The target is reactive intermediate/imine deaminase: MKKAVIRTEKGFLSPSPLSQAVRAGGLIFISGQVPVDSKTRQVVSEEFAVQTRFVLESLKGIMDAAGGSLSQIVKTTVFLTDMSRFEEMNQIYREYFPEEPPARTCIGVKELPRKSQVEMEAIALE

The starting binder is a nanobody, numbered sequentially along its chain: QVQLVESGGGLVQVGGSLRLSCVVSGSNFADSFLGWYRQAPGKRREMVADIIASGMKLYAGSVKGRFTISRDNAKKTSYLQMNNVKPEDTGVYYCRLFDGESYWGQGTQVTVSS

In silico complex, binder last:
Amino acid sequence: MKKAVIRTEKGFLSPSPLSQAVRAGGLIFISGQVPVDSKTRQVVSEEFAVQTRFVLESLKGIMDAAGGSLSQIVKTTVFLTDMSRFEEMNQIYREYFPEEPPARTCIGVKELPRKSQVEMEAIALE
Amino acid sequence: QVQLVESGGGLVQVGGSLRLSCVVSGSNFADSFLGWYRQAPGKRREMVADIIASGMKLYAGSVKGRFTISRDNAKKTSYLQMNNVKPEDTGVYYCRLFDGESYWGQGTQVTVSS
């Protein structure tokens, strides 16, 4: 079984030892996208809504680079540092997954990289 | 020390266009993230558009395809081009700079008339 790395400036480019996304076994595995600008390495905003849109646009950008679309995502995992923001996240999230949304886990966590308020990872079909 | 001065607000007819400008002083503009937010009567201030230092642009769903944010680092200026405006675009528009902290302008009124 071989893997193929996917890399695009349309998503978060981490300096850490990880691939932005990996294509293997008929699936695409997308590393957790954080609302951090790759150039300045700072969170893009203190506003939760802006951070959430950034993360979702990053997932979209990675799927575009893979030659697919968001409709091929079958699983997301959403990490929030403040679960009281769950419904606000949902309102933005449904703009990106309006029909037949992927399976989802959403959990509250103590902390995310660079004090991000949200992070999302995904698994997609090729 | 950081100062943001908005201009370009006013009365605009439905379907018309308007361009907002925000001149920033006292900051490292090129490494800052710039945004436009608006507050309609009786509503909370909401994000309209953001452009981050790398140039990626983000838009509220309600304005995507109609508004364009841009920046001119040499002039330390942020722009919001508002096209095909609708009555719901009426509100006070605030320029925002973020460099780890948020800095706000005083706002400029946009009124969309039918």

Every structure and outcome here is a computer prediction, with nothing measured in the lab.

## Variant 1: Asp50Ile

We begin with Asp50Ile in the binder's CDR2, where the aspartate only grazes target Val50. Taken on its own, this substitution appears to favor predicted binding, and it enters the working design. Isoleucine rests against target Val50 and Phe54, a greasy patch that probably prefers a nonpolar neighbor to a charged one.

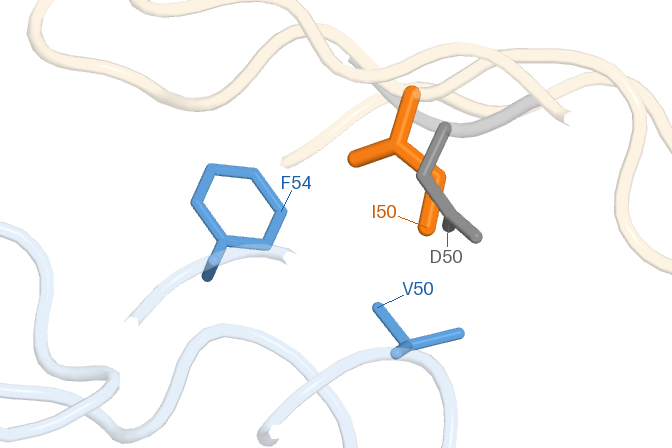
Asp50Ile, with the old side chain gray, the new one orange, and target Val50 and Phe54 blue. In every panel, a dashed line is a polar contact in that particular model; the text counts only contacts that most of the models share.

## Variant 2: Ala30Asp

In CDR1, Ala30 brushes target Lys39. Ala30Asp leaves the binder's predicted hold as it was, so we keep alanine. Despite its opposite charge, the aspartate forms no salt bridge with the lysine.

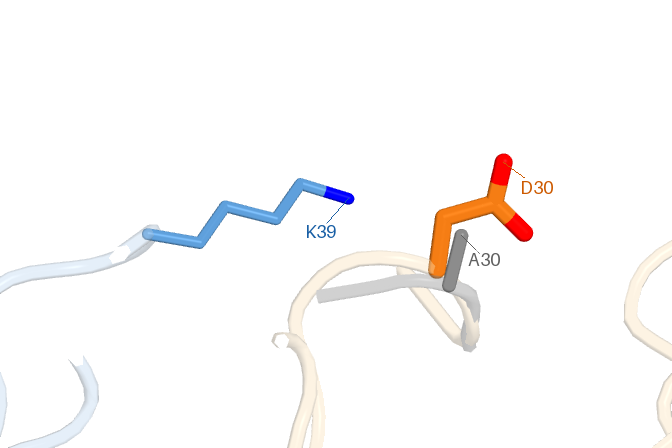
Ala30Asp beside target Lys39.

## Variant 3: Ile50Leu/Ser54Lys

Binder Ile50 meets target Val50 and Phe54, while Ser54 hydrogen-bonds to target Asp37 through both backbone and side chain. Consider Ile50Leu/Ser54Lys, which worsens predicted binding greatly and is dropped. No reliable bound arrangement emerges, so contacts cannot tell us which substitution is responsible.

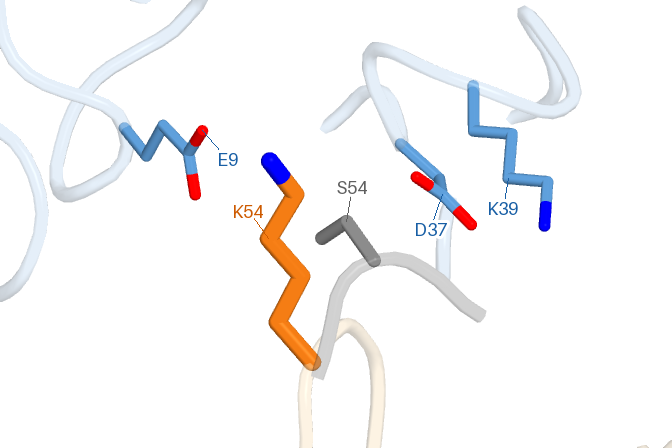
Ser54Lys with target Glu9, Asp37 and Lys39.

## Variant 4: Phe33Trp

Phe33Trp enlarges a CDR1 ring that lies against target Asp37, Gln42 and Val44. By itself, it appears to disfavor predicted binding strongly, and phenylalanine stays. Tryptophan bonds to the backbone of target Val44, but binder Ser54 loses both bonds to Asp37. The extra bulk may displace the neighboring loop.

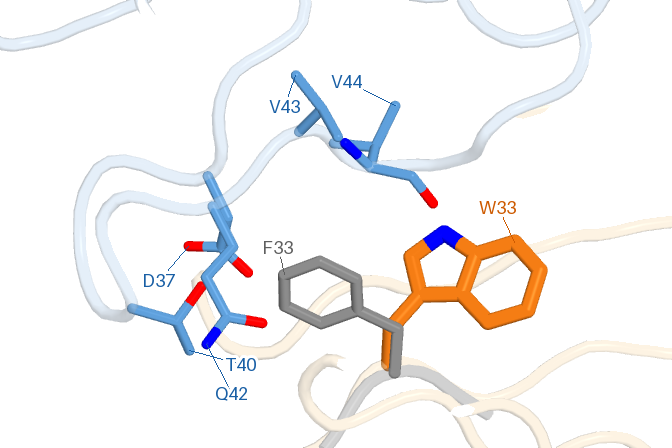
Phe33Trp among target Asp37, Gln42 and Val44.

## Variant 5: Met56Arg

Back in CDR2, Met56 leans on target Lys10 and Phe54. Met56Arg makes the modelled hold tighter, and we carry it forward. Arginine keeps both contacts and adds hydrogen bonds to the target's Lys10 backbone and Ser58. Its long stem seems to do methionine's job while its tip reaches polar partners.

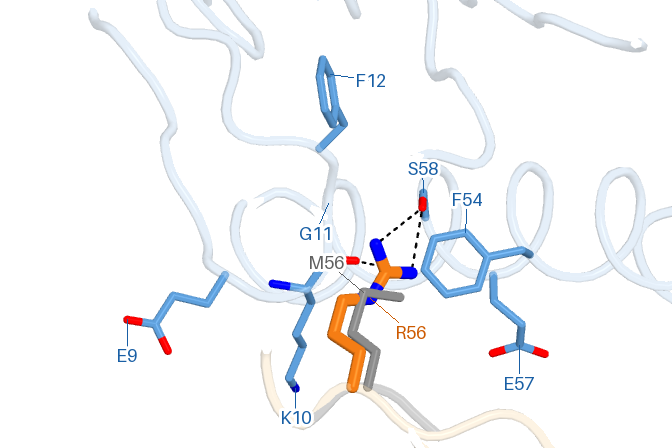
Met56Arg with target Lys10, Phe54 and Ser58.

## Variant 6: Phe33His

Now take Phe33His, at the binder ring touching target Asp37, Gln42 and Val44. It tends to leave predicted binding alone and is not adopted. Histidine still reaches Asp37 and Val44, suggesting that a smaller flat ring is enough.

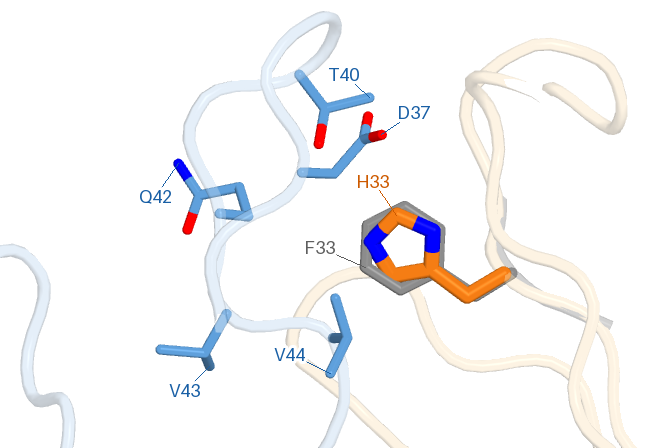
Phe33His near target Asp37, Gln42 and Val44.

## Variant 7: Leu58Arg/Tyr59Pro

Leu58Arg/Tyr59Pro alters two CDR2 neighbors: the leucine lies across target Arg53, Phe54 and Glu57, and the tyrosine skims Arg53. Together they appear to disfavor predicted binding severely, and we discard them. The binder cannot be placed with confidence. Arginine might be repelled by target Arg53, or proline might distort the binder's backbone.

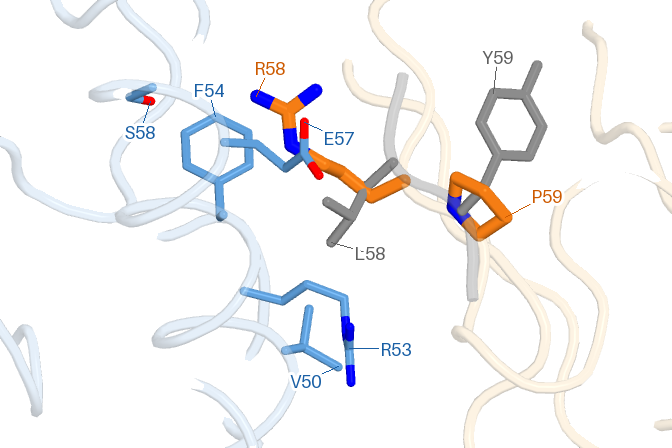
Leu58Arg/Tyr59Pro facing target Arg53, Phe54 and Glu57.

## Variant 8: Gly100Arg

In CDR3, Gly100 has only glancing contact with target Gln42. Gly100Arg leaves the expected grip about the same, so glycine remains. The new residue's backbone bonds to Gln42, but binder Arg96 and Ser102 lose their links to target Glu46, perhaps cancelling any gain.

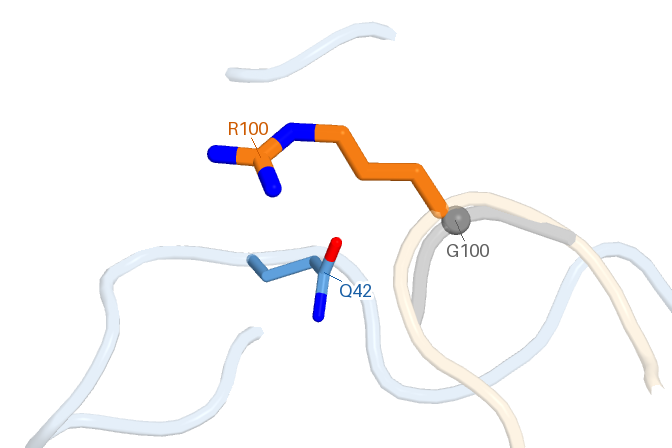
Gly100Arg beside target Gln42.

## Variant 9: Phe33Trp

Phe33Trp returns, now with Arg56 in the binder, replacing the ring that meets target Asp37, Gln42 and Val44. It tends to worsen computed binding sharply and is set aside. This time tryptophan bonds to Asp37 and also reaches target Val43, while binder Arg96 and Phe98 let go of target Ser45 and Val44, respectively. Again, the larger ring seems to make room at its neighbors' expense.

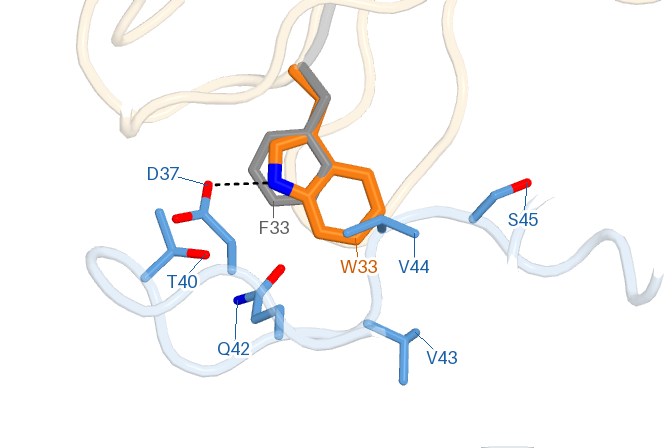
Phe33Trp with target Asp37, Val43, Val44 and Ser45.

## Variant 10: Leu58Gln

Leu58Gln puts an amide where the binder's leucine covers target Arg53, Phe54 and Glu57. On its own, it appears to disfavor modelled binding heavily, so leucine stays. Glutamine bonds to the backbone of target Val50 and keeps Arg53, but leaves Phe54 and Glu57. That bond is probably poor compensation for lost hydrophobic packing on this helix.

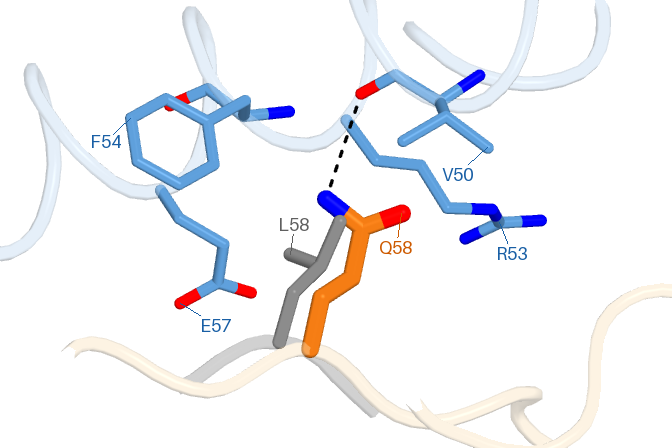
Leu58Gln against target Val50, Arg53, Phe54 and Glu57.

## Variant 11: Ser102Asn

Ser102, in CDR3, hydrogen-bonds to target Glu46. Ser102Asn leaves the predicted hold level with the working design's and is not kept. Asparagine bonds to the same glutamate, apparently an even trade between neutral donors.

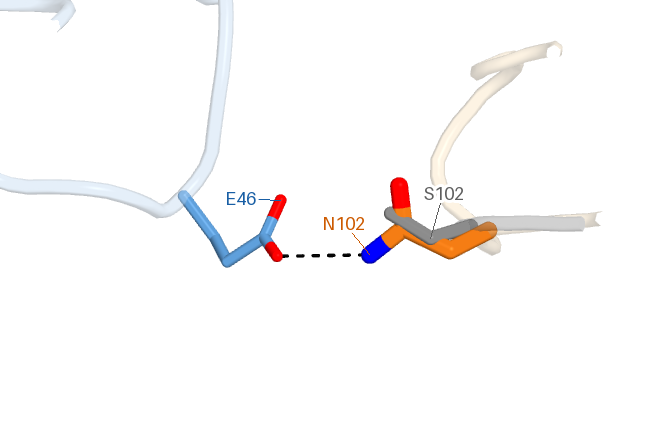
Ser102Asn beside target Glu46.

## Variant 12: Arg96Pro/Asp99Glu

Also in CDR3, Arg96 hydrogen-bonds to target Ser45 and forms a salt bridge with target Glu46, while Asp99 just reaches target Gln42. Consider Arg96Pro/Asp99Glu, which tends to worsen predicted binding and is dropped. Neither new residue keeps a steady contact, and binder Phe98 comes away from target Val44 and Ser45. Lost charge pairing or a reshaped loop could explain this, though we cannot separate the substitutions.

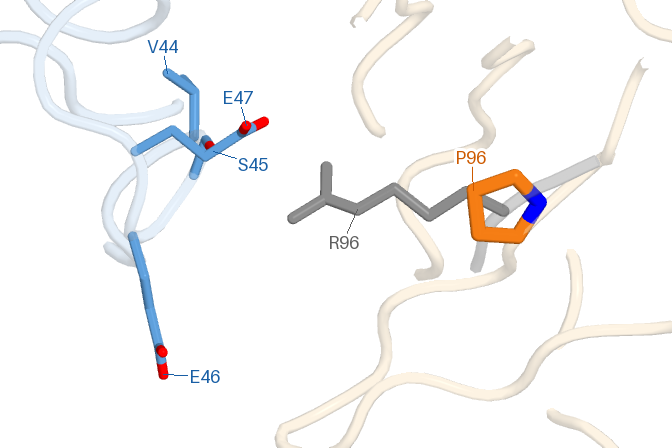
Arg96Pro with target Ser45, Glu46 and Glu47.

## Variant 13: Asp99Asn/Ser102Lys

Asp99Asn/Ser102Lys replaces the binder aspartate grazing target Gln42 and the serine bonded to target Glu46. Taken as a pair, they appear to favor predicted binding, and both join the working design. Lysine forms a salt bridge with Glu46, binder Arg96 gains one with target Glu47, and asparagine remains peripheral. Both substitutions make CDR3 more positive near these glutamates, so either could contribute.

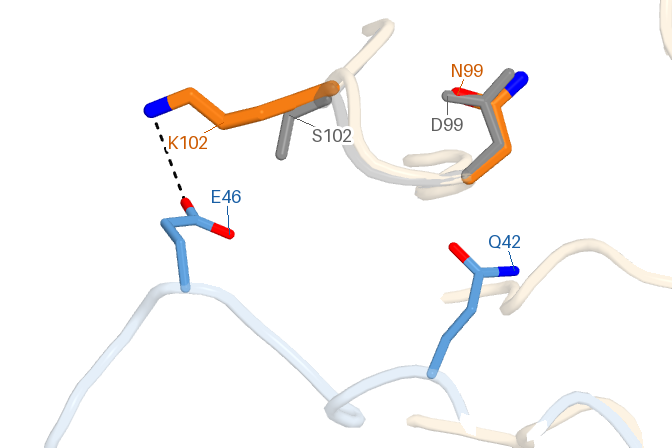
Asp99Asn/Ser102Lys with target Gln42 and Glu46.

## Variant 14: Arg56Tyr/Leu58Lys

Binder Arg56 now engages target Lys10, Phe54 and Ser58, and binder Leu58 sits on target Val50, Arg53 and Phe54. Arg56Tyr/Leu58Lys leaves the computed hold far looser, and we keep neither. With no dependable complex to inspect, we can only suspect lost hydrogen bonds, or a charge intruding on a hydrophobic contact.

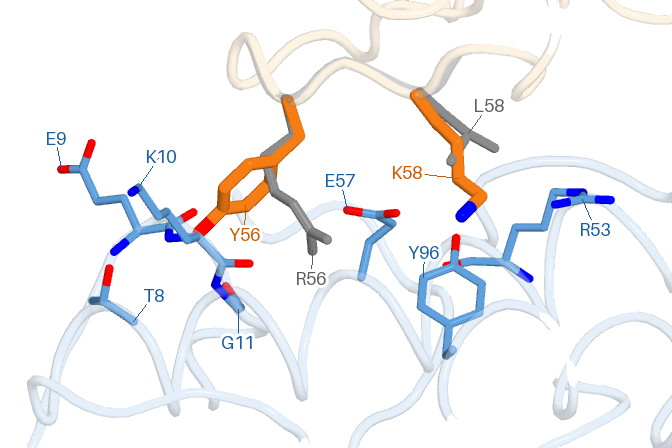
Arg56Tyr/Leu58Lys laid onto the earlier design's pose, near target Lys10, Arg53 and Glu57.

## Variant 15: Phe98Tyr

Next is Phe98Tyr, which adds a hydroxyl to the CDR3 ring resting on target Val44 and Ser45. It tends to leave modelled binding unchanged, so phenylalanine stays. Tyrosine touches the same residues, suggesting that the ring does the work.

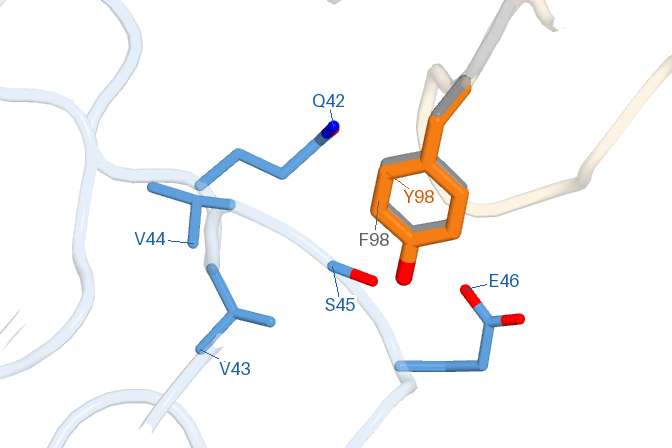
Phe98Tyr over target Val44 and Ser45.

## Variant 16: Arg56Tyr

Arg56Tyr removes the binder arginine that bonds to target Ser58 and the backbones of Lys10 and Phe54. Taken alone, it appears to disfavor predicted binding greatly and is rejected. Tyrosine still lies against Lys10 and Phe54 but makes none of those bonds, which points to the value of arginine's polar tip.

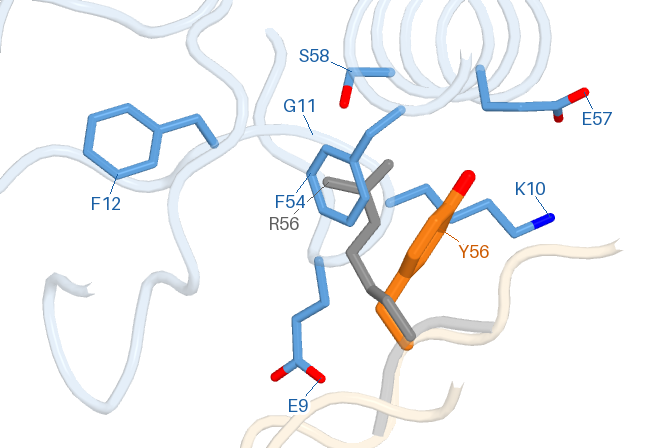
Arg56Tyr with target Lys10, Phe54 and Ser58.

## Variant 17: Ile52Phe

In CDR2, Ile52 nestles among target Asp37, Val44 and Phe54. Ile52Phe leaves the predicted hold much as it was, and we retain isoleucine. The ring gives up Asp37 but keeps both hydrophobic partners, which may be what matters here.

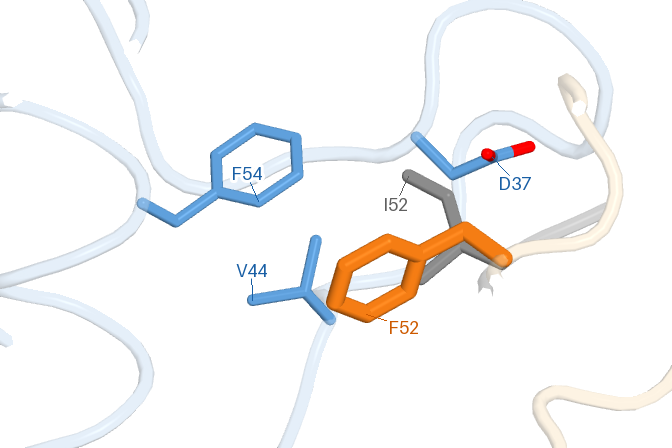
Ile52Phe among target Asp37, Val44 and Phe54.

## Variant 18: Ile50Leu

Consider Ile50Leu, which reshapes the binder side chain lying on target Val50 and Phe54. It tends to leave predicted binding alone and is not adopted. Leucine only skims target Val44 and Val50, so the earlier gain here may owe more to removing aspartate than to a snug fit. This also casts suspicion on Ser54Lys in variant 3, although the working design has since changed.

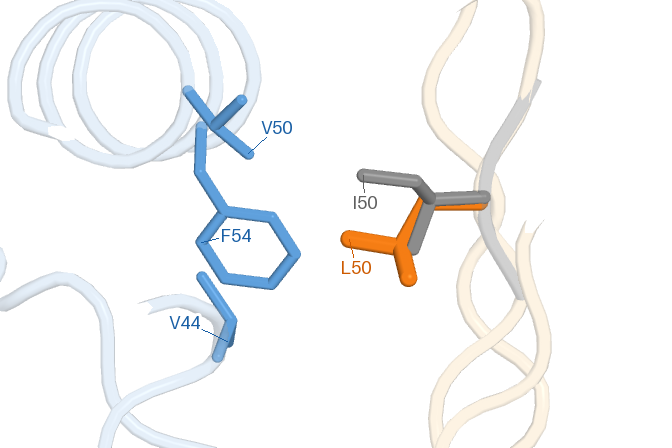
Ile50Leu near target Val44, Val50 and Phe54.

## What this target wants

The best design carries Asp50Ile/Met56Arg/Asp99Asn/Ser102Lys and is predicted to bind far better than the start, with a confidently modelled interface: QVQLVESGGGLVQVGGSLRLSCVVSGSNFADSFLGWYRQAPGKRREMVAIIIASGRKLYAGSVKGRFTISRDNAKKTSYLQMNNVKPEDTGVYYCRLFNGEKYWGQGTQVTVSS

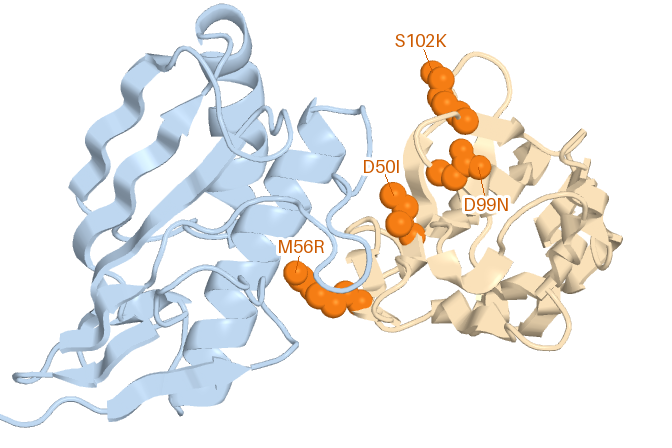
The final complex, with the target pale blue, the binder pale orange and the substituted side chains as orange spheres.

The predictions favor a hydrophobic center, with binder positions 50, 52 and 58 covering target Val44, Val50 and Phe54. Positions 50 and 52 tolerate another nonpolar shape, while 58 does best as leucine. Beside them, the preference is for a modest ring at 33, an aromatic at 98, and arginine at 56, which combines packing with hydrogen bonds.

Around that center, the predictions favor keeping binder Ser54 bonded to target Asp37, and a more positive CDR3, with Arg96 and Lys102 facing the target's Glu46 and Glu47 patch. They argue against aspartate at binder position 50, tryptophan at 33, tyrosine at 56 and a polar residue at 58. Lysine at 54 and proline at 59 or 96 also look risky, though each appears only alongside another substitution.